An isoleucine on an exposed strand sits at the heart of the binding site considered here. It belongs to a Mop domain-containing protein from a Gemmatimonadota bacterium, the target of a 65-residue minibinder. All structures and effects on binding described below were computed, and none has been checked by experiment.

Target sequence: MTPENLFRVDLPAGDGVKTVRVGSIALVVMTDRTGPAVVAVPPTDIFVSREPLPSSARNVFKGRVTGMAIEHRGAGVHVRADMGGVELVAAVTAEAAQDLALNPGGAVVFSFKATAVQVF

Starting binder sequence: MSYVERKLKEEIEKLPDSEAELKKIAKDHLDYLKNGGKQKISDVSAKNFWRLYKLVKKLEKEEKQ

Computed backbone of the complex, before any changes:
């Protein structure tokens, strides 16, 4: 398992949609779990755009691209971005990365649903 | 060593010193292929990243033939 987008958190009490702080950003997570946990955001569940777009995603972070990598024997690339001091990695097709003109230093928006955040 | 690893190493050795950025990111990708570990994410120019992407995908296609 390649550990991408893993964060140690302390989940607040209650059921359903919760907000939990990770450094300077706030993640919106759907879980009934309370207390210490690890949350993960699969890179394939992150939607990438140049500007914020209307959507059902509750997690929307603006940042700048800090690096890119090639998927081994896959059609995609991994895009790493700094979201206010917290780094996230998204997996997109090479075609999408080219169409969006993604490059290091470029502005980017990562979006994902509360339900995309996994809890361990 | 896989076909892609061997051919990529050969291409890296052919690169002139003026192509330092491309050589660096190609070496990073080769290390990832050899070790099977976490994919390394590098700062690169978009031009050189896509040059490497095309080379790697060409080699992967050749491997399947």
């Amino acid at each position: 398992m390649t550990p991408e987008n893993l964060f140690r958190v302390d989940l607040p009490a209650g059921d359903g949609v919760k907000t939990v702080r990770v450094g300077s950003i706030a993640l919106v997570v759907m879980t009934d779990r309370t207390g210490p946990a690890v949350v993960a955001v699969p890179p394939t569940d992150i939607f990438v755009s140049r500007e914020p777009l209307p959507s059902s995603a509750r997690n929307v972070f603006k940042g700048r691209v800090t690096g890119m990598a090639i998927e081994h024997r896959g059609a995609g690339v991994h895009v790493r971005a700094d979201m206010g001091g917290v780094e996230l990695v998204a997996a997109v097709t090479a075609e999408a990365a080219q169409d969006l003109a993604l490059n290091p230093g470029g502005a980017v928006v990562f979006s994902f649903k509360a339900t995309a955040v996994q809890v361990f | 060593m896989s076909y892609v690893e061997r051919k990529l190493k050969e291409e890296i050795e052919k690169l002139p010193d003026s192509e330092a950025e491309l050589k660096k990111i190609a070496k990073d990708h080769l290390d990832y292929l050899k070790n099977g570990g976490k994919q390394k994410i590098s700062d690169v120019s978009a031009k050189n990243f896509w040059r490497l992407y095309k080379l790697v995908k060409k080699l992967e296609k050749e491997e399947k033939q």

In the starting model, that isoleucine, the target's Ile70, was surrounded by side chains from the binder's second and third helices. The loop joining these helices ran alongside the same target strand, while the far end of the third helix met a target loop bearing Arg73. Each mutant of the binder was compared with its parent sequence, the best design at that point.

## Val44 to Thr

Val44, a binder loop residue that only grazed the target's Pro104, was changed to Thr. The mutation was predicted to be neutral and was not kept. Thr44 grazed the same proline, and elsewhere the binder's Trp50 gained contact with the target's Met68. Exchanging a methyl group for a hydroxyl probably mattered little at the rim of the site.

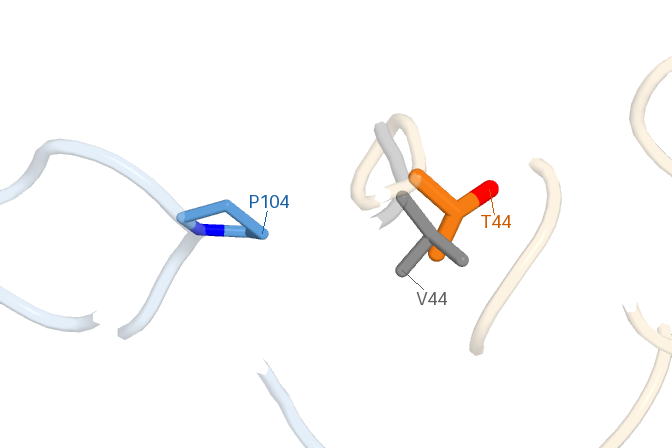
Val44 to Thr near the target's Pro104, with the old side chain in gray, the new one in orange and the target residue in blue. Each close-up shows one of several predicted models, with close polar atoms joined by dashes; the text counts only contacts that most of the models share.

## Lys38 to Phe and Tyr53 to Ile

This mutant combined Lys38 to Phe in the loop with Tyr53 to Ile in the third helix. The lysine had brushed the target's Thr2 and Glu4, and the tyrosine had rested against its Ile70, Val77 and Ala94. A large loss was predicted, and the parent sequence stayed. No reliable binding pose emerged. Removing a well-packed aromatic ring was a plausible cause, but neither mutation was tested alone.

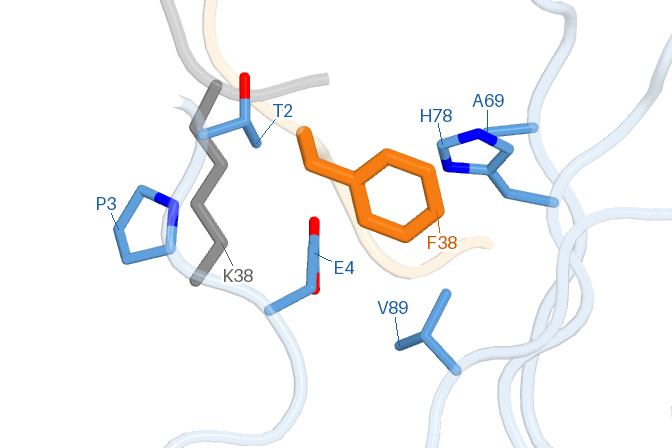
Lys38 to Phe, superimposed on the parent's pose, with target residues including Thr2, Glu4 and His78.

## Asp43 to Ser

The binder's Asp43, a loop residue in marginal contact with the target's Thr66 and Pro104, became Ser. Predicted affinity was about the same, so Asp was retained. Ser43 kept only the faint contact with Pro104, suggesting that the carboxylate had contributed little.

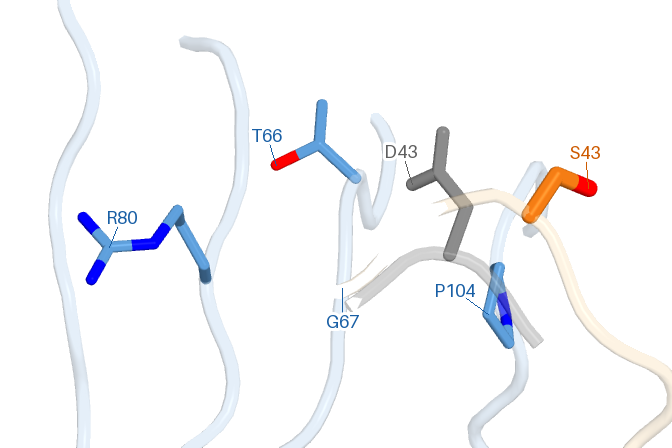
Asp43 to Ser with the target's Thr66, Gly67, Arg80 and Pro104.

## Ser42 to Tyr

Ser42 in the binder loop, whose backbone was hydrogen-bonded to that of the target's Met68, was replaced by Tyr. This was predicted to be beneficial, and the mutant became the parent sequence. Tyr42 preserved the hydrogen bond and added packing against the target's Ile70. The binder's Gln39 and Trp50 gained contacts with the target's His78 and Met68, respectively, while its Tyr32 and Leu33 stopped packing against the target's His72. The ring may have helped by covering nonpolar surface beyond the reach of serine.

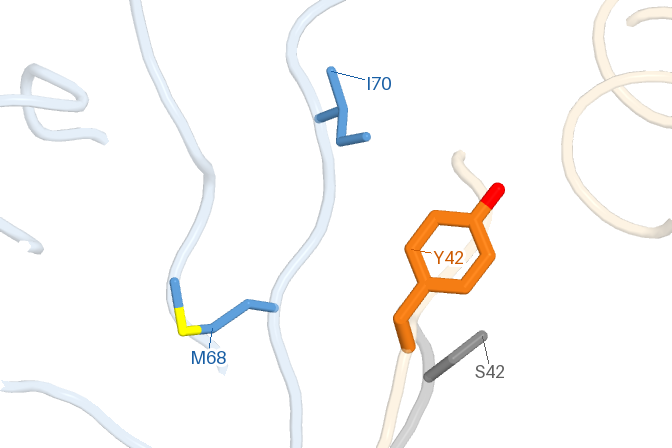
Ser42 to Tyr beside the target's Met68 and Ile70.

## Ala46 to Gln

Early in the third helix, Ala46 lightly touched the target's Leu102 and Asn103. Changing it to Gln lowered predicted affinity, and the mutant was set aside. Gln46 packed against Asn103, but the binder's Gln39 lost its packing with the target's His78. Fitting in a longer polar side chain may have disturbed the neighboring loop.

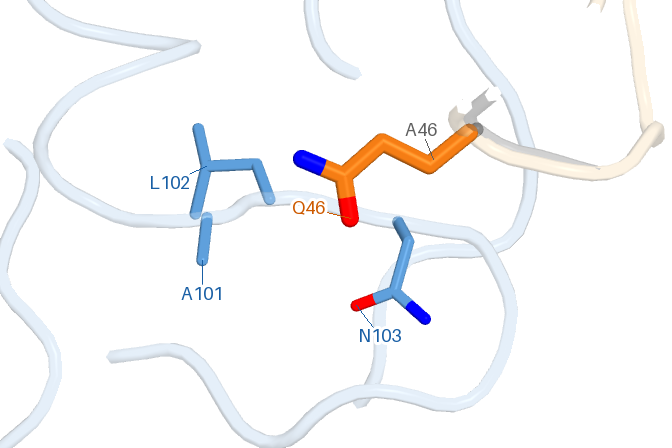
Ala46 to Gln facing the target's Ala101, Leu102 and Asn103.

## Phe49 to His

Phe49, on the third helix, lay against the target's Met68, Ala69, Ile70 and Val77 and was mutated to His. The change was predicted to be severely deleterious and was rejected. The binder could no longer be placed with confidence. Although aromatic, histidine is smaller and much more polar than phenylalanine, and it probably suited this hydrophobic patch poorly.

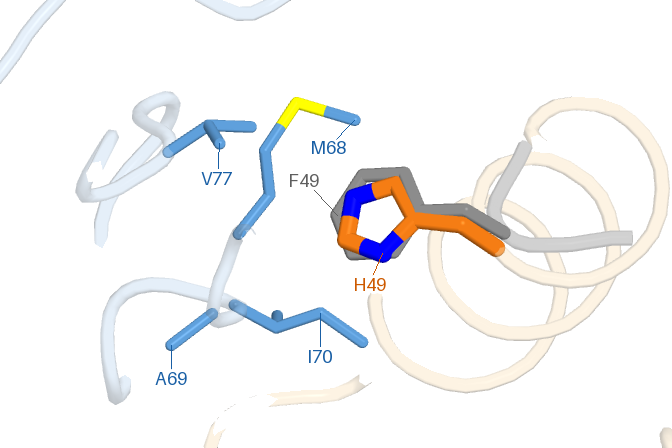
Phe49 to His among the target's Met68, Ala69, Ile70 and Val77.

## Leu33 to Tyr

In the second helix, Leu33, by now only skimming the target's His72, was changed to Tyr. The result was a predicted loss, so Leu remained. Tyr33 engaged His72 no more closely, although the binder's Tyr32 regained its packing there. These contacts did not explain the loss.

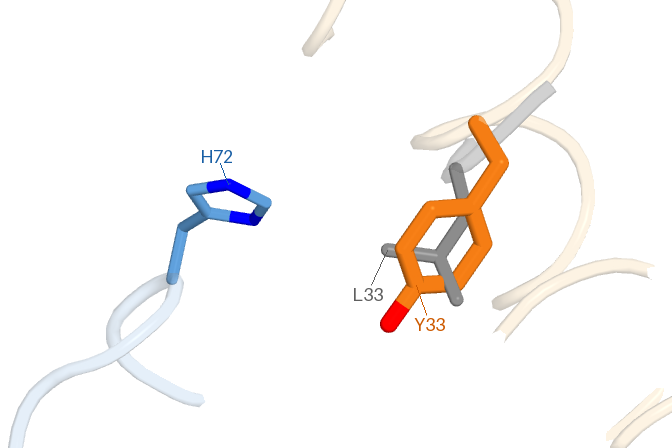
Leu33 to Tyr near the target's His72.

## Ala46 to Asp

The binder's Ala46, at the fringe of the target's Leu102 and Asn103, was next replaced by Asp. Predicted affinity was far lower, and the mutation was discarded. Asp46 packed against Asn103, with no other contact changes. Partly burying a carboxylate costs favorable interactions with water, and aspartate generally supports a helix less well than alanine. Either effect could have contributed.

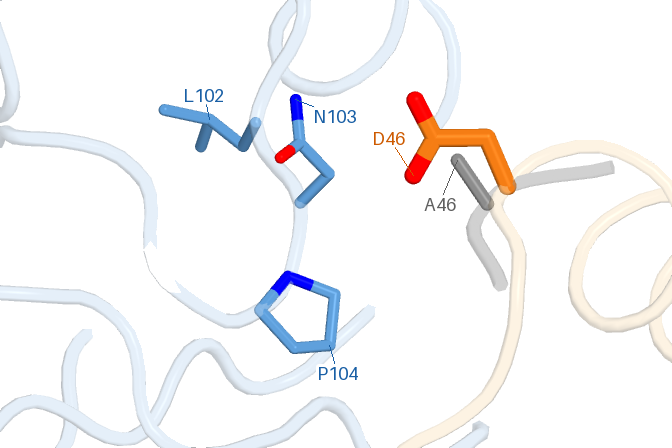
Ala46 to Asp with the target's Leu102, Asn103 and Pro104.

## Ile41 to His and Val56 to Ile

Ile41 to His in the loop was paired with Val56 to Ile in the third helix. In the parent sequence, Ile41 leaned on the target's Gly67 and Arg80, while Val56 scarcely reached its Ile70. The pair was predicted to be helpful, and both mutations were carried forward.

His41 kept the old contacts and added the target's Met68 and Ala69. Ile56, larger than valine by one carbon, packed against Ile70, while the binder's Trp50 lost contact with Met68. Fuller coverage of the strand was a likely reason for the gain, though the credit could not be divided between the mutations.

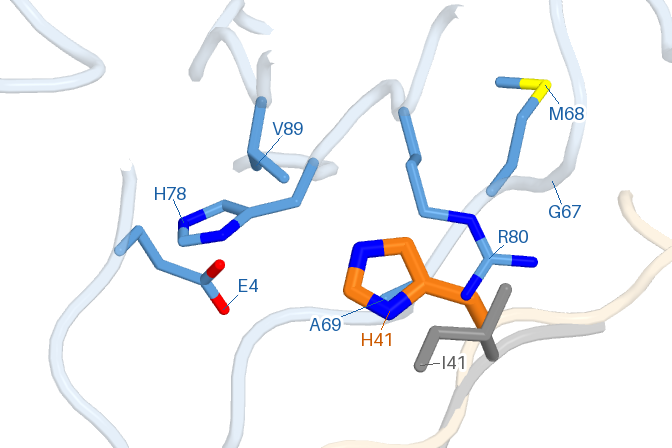
Ile41 to His with target residues including Gly67, Met68, Ala69 and Arg80.

## Leu52 to Phe

Leu52, another third-helix residue resting on the target's Ile70, became Phe. This was predicted to be very harmful and was not adopted. Phe52 still met Ile70 and the binder's Trp50 regained the target's Met68, but the binder's His29 lost its own contact with Ile70. The rigid ring may have been too bulky for a space shared between helices.

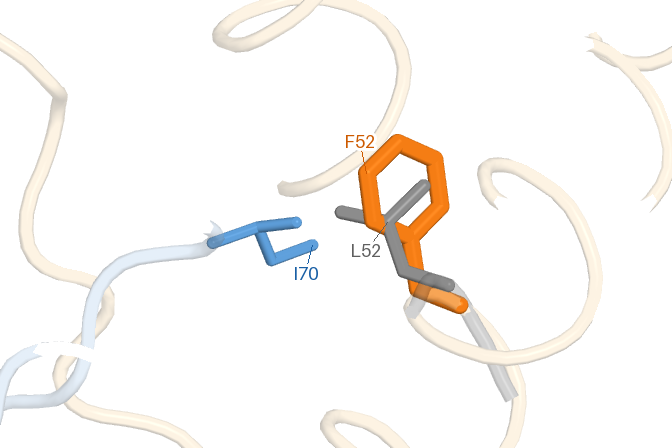
Leu52 to Phe beside the target's Ile70.

## Ala46 to Lys and Glu63 to Ala

Ala46 to Lys and Glu63 to Ala altered opposite ends of the third helix. Ala46 had grazed the target's Leu102 and Asn103, and Glu63 had formed a salt bridge with its Arg73. Together they were predicted to be deleterious, and neither was kept.

Lys46 packed against Asn103, and Ala63 had no lasting contact with the target. The binder's Glu60 also lost its packing against Arg73 and its hydrogen bond to that residue's backbone, although its Tyr53 gained contact with the target's Ala75. Releasing Arg73 could explain the result, but so could enlarging position 46, given the Gln and Asp mutants.

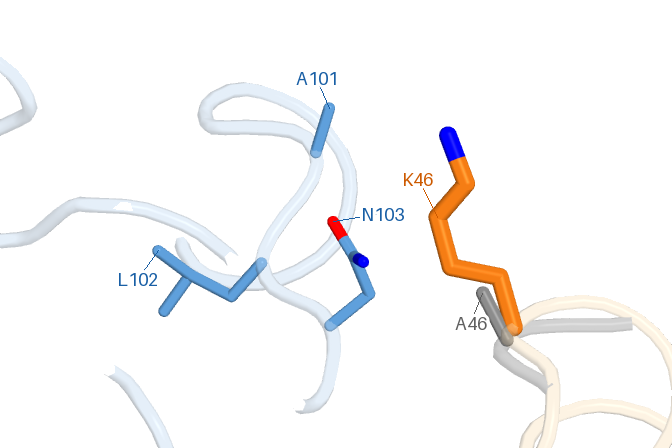
Ala46 to Lys facing the target's Ala101, Leu102 and Asn103.

## His41 to Phe

The binder's His41, lying across the target's Gly67, Met68, Ala69 and Arg80, was changed to Phe. Predicted affinity was higher, making this mutant the new parent sequence. Phe41 held those contacts and also reached the target's His78 and Val89, while the binder's Trp50 recovered Met68. Glycine and alanine leave room on the face of a sheet, and a broad nonpolar ring probably filled it better than histidine or the original isoleucine.

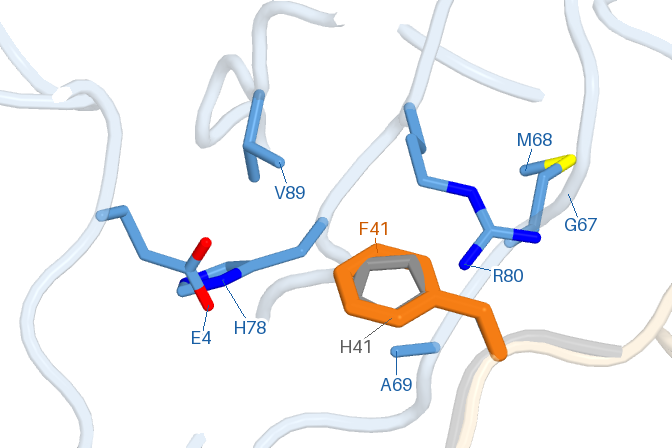
His41 to Phe with target residues including Gly67, Ala69, His78, Arg80 and Val89.

## Phe49 to Trp

Trp was substituted for the binder's Phe49, which was seated on the target's Met68, Ala69, Ile70 and Val77. A large predicted loss ruled out the mutant, and its modeled placement on the target was uncertain. The fused rings of tryptophan were probably too large for the available space.

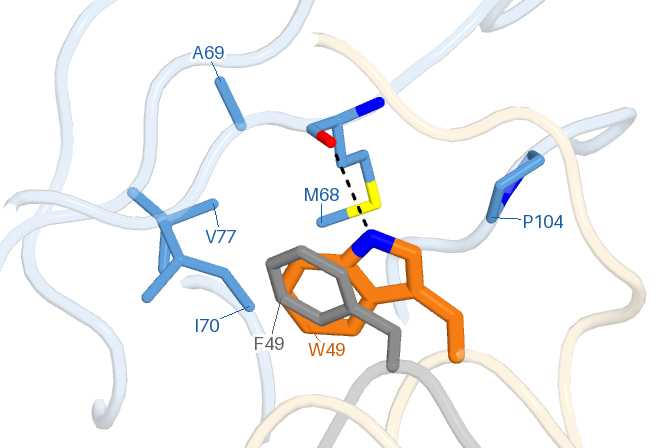
Phe49 to Trp among the target's Met68, Ala69, Ile70, Val77 and Pro104.

## Phe49 to Gln

The same phenylalanine, covering the target's Met68, Ala69, Ile70 and Val77, was then changed to Gln. This was predicted to be strongly deleterious, and Phe stayed. Of those contacts Gln49 kept only Met68, and it picked up the target's Pro104. A flexible, polar amide was apparently a poor substitute for a ring on this nonpolar surface.

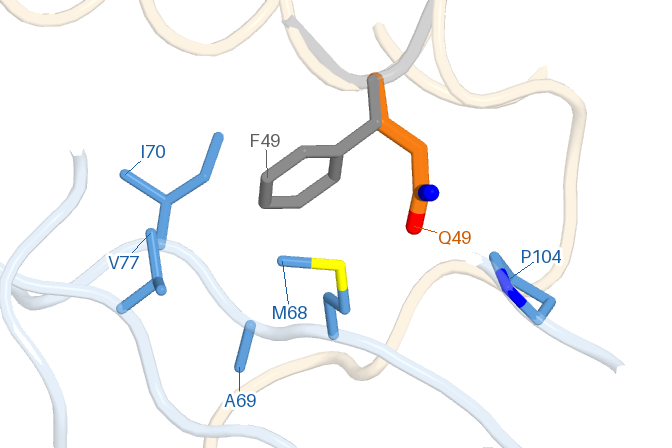
Phe49 to Gln with the target's Met68, Ala69, Ile70, Val77 and Pro104.

## Gln39 to Asp

Gln39 in the binder loop packed against the target's Ala69 and His78 and formed a hydrogen bond with the latter. Its mutation to Asp was predicted to be harmless but offered no advantage, so the parent sequence stood. Asp39 maintained these interactions while bringing a negative charge near the target's Glu4. Any repulsion was perhaps screened by water or offset by the bond to histidine.

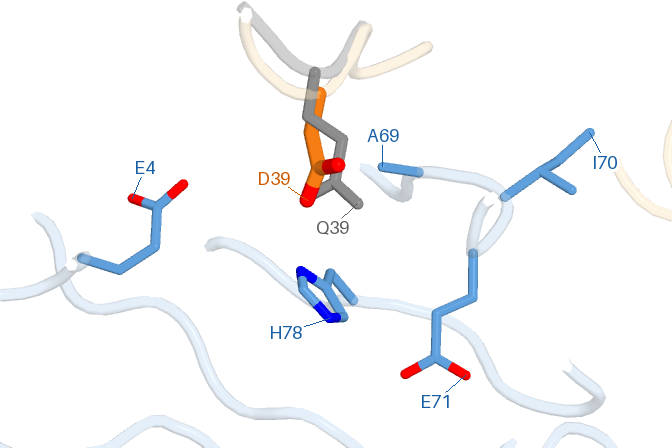
Gln39 to Asp with target residues including Glu4, Ala69 and His78.

## Phe49 to Leu

Leu took the place of the binder's Phe49 over the target's Met68, Ala69, Ile70 and Val77. Predicted affinity was lower, though the drop was smaller than with His, Trp or Gln, and Phe was retained. Leu49 reached only Met68 and Ile70, and the binder's His29 and Ile56 both lost their packing against Ile70. Leucine seemed to offer suitable chemistry without enough surface to fill the site.

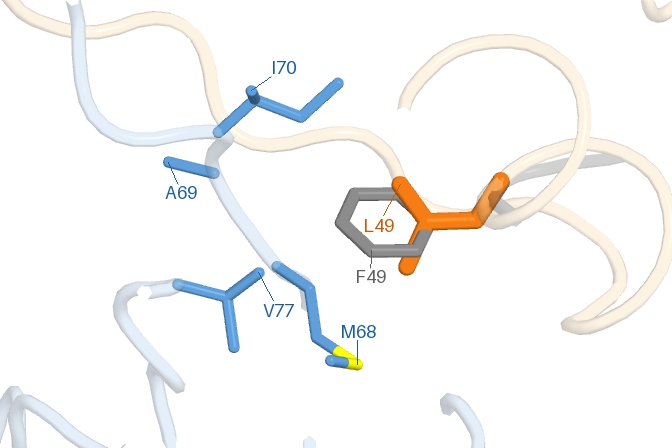
Phe49 to Leu beside the target's Met68, Ala69, Ile70, Val77 and Pro104.

## Gln39 to Glu

The binder's Gln39, in contact with the target's Ala69 and hydrogen-bonded to its His78, was mutated to Glu. The change was predicted to be neutral and was not carried forward. Like Asp, Glu kept the packing and the hydrogen bond despite lying near the target's similarly charged Glu4. The ability to bond with His78 may have mattered more here than exact length or charge.

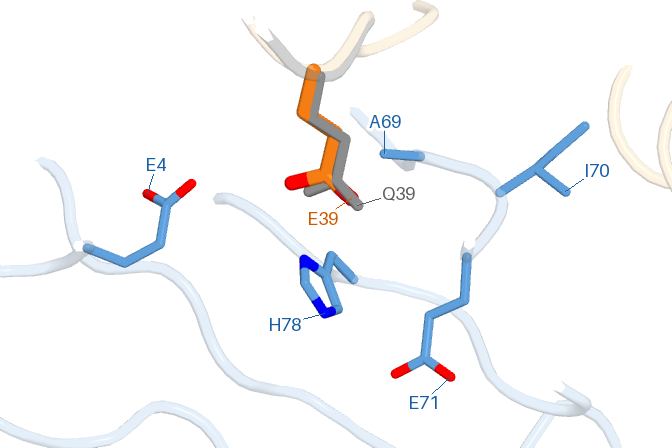
Gln39 to Glu with target residues including Glu4, Ala69 and His78.

## The resulting design

The best design carried Ile41 to Phe (by way of His), Ser42 to Tyr and Val56 to Ile. It showed a large predicted gain over the starting binder, and its interface was modeled with confidence.

Final binder sequence: MSYVERKLKEEIEKLPDSEAELKKIAKDHLDYLKNGGKQKFYDVSAKNFWRLYKLIKKLEKEEKQ

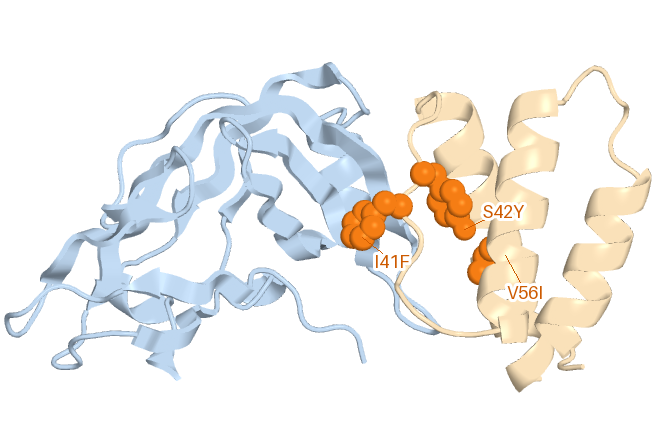
The whole final complex, with the target in pale blue, the binder in pale orange and the side chains that differ from the start as orange spheres.

In the binder loop, the predictions favored aromatic residues along the target strand from Gly67 to Ile70. Phe41 covered the face of the sheet, and Tyr42 paired its backbone with the target's Met68, although the tyrosine's initial packing against Ile70 was not evident in the final model. Position 39 accepted Gln, Asp or Glu as a hydrogen-bonding partner for the target's His78, and the peripheral positions 43 and 44 tolerated small polar replacements.

On the helices, the predictions favored closely fitted hydrophobic side chains. Phe at position 49 outperformed every smaller, larger or more polar alternative tried. The binder's His29, Leu52, Tyr53 and Ile56 completed the enclosure of the target's Ile70, and its Trp50 extended the packing to the target helix bearing Ala94, Ala97 and Gln98. The binder's Lys57, Glu60 and Glu63 supplied hydrogen bonds and a salt bridge to the target loop around Arg73, though their separate contributions were untested. The changes to avoid, by these predictions, were replacing Phe49, putting Phe at 52 or Tyr at 33, and exchanging Ala46 for a larger polar or charged residue. Tyr53 and Glu63 also seemed worth preserving, on the weaker evidence of double mutants.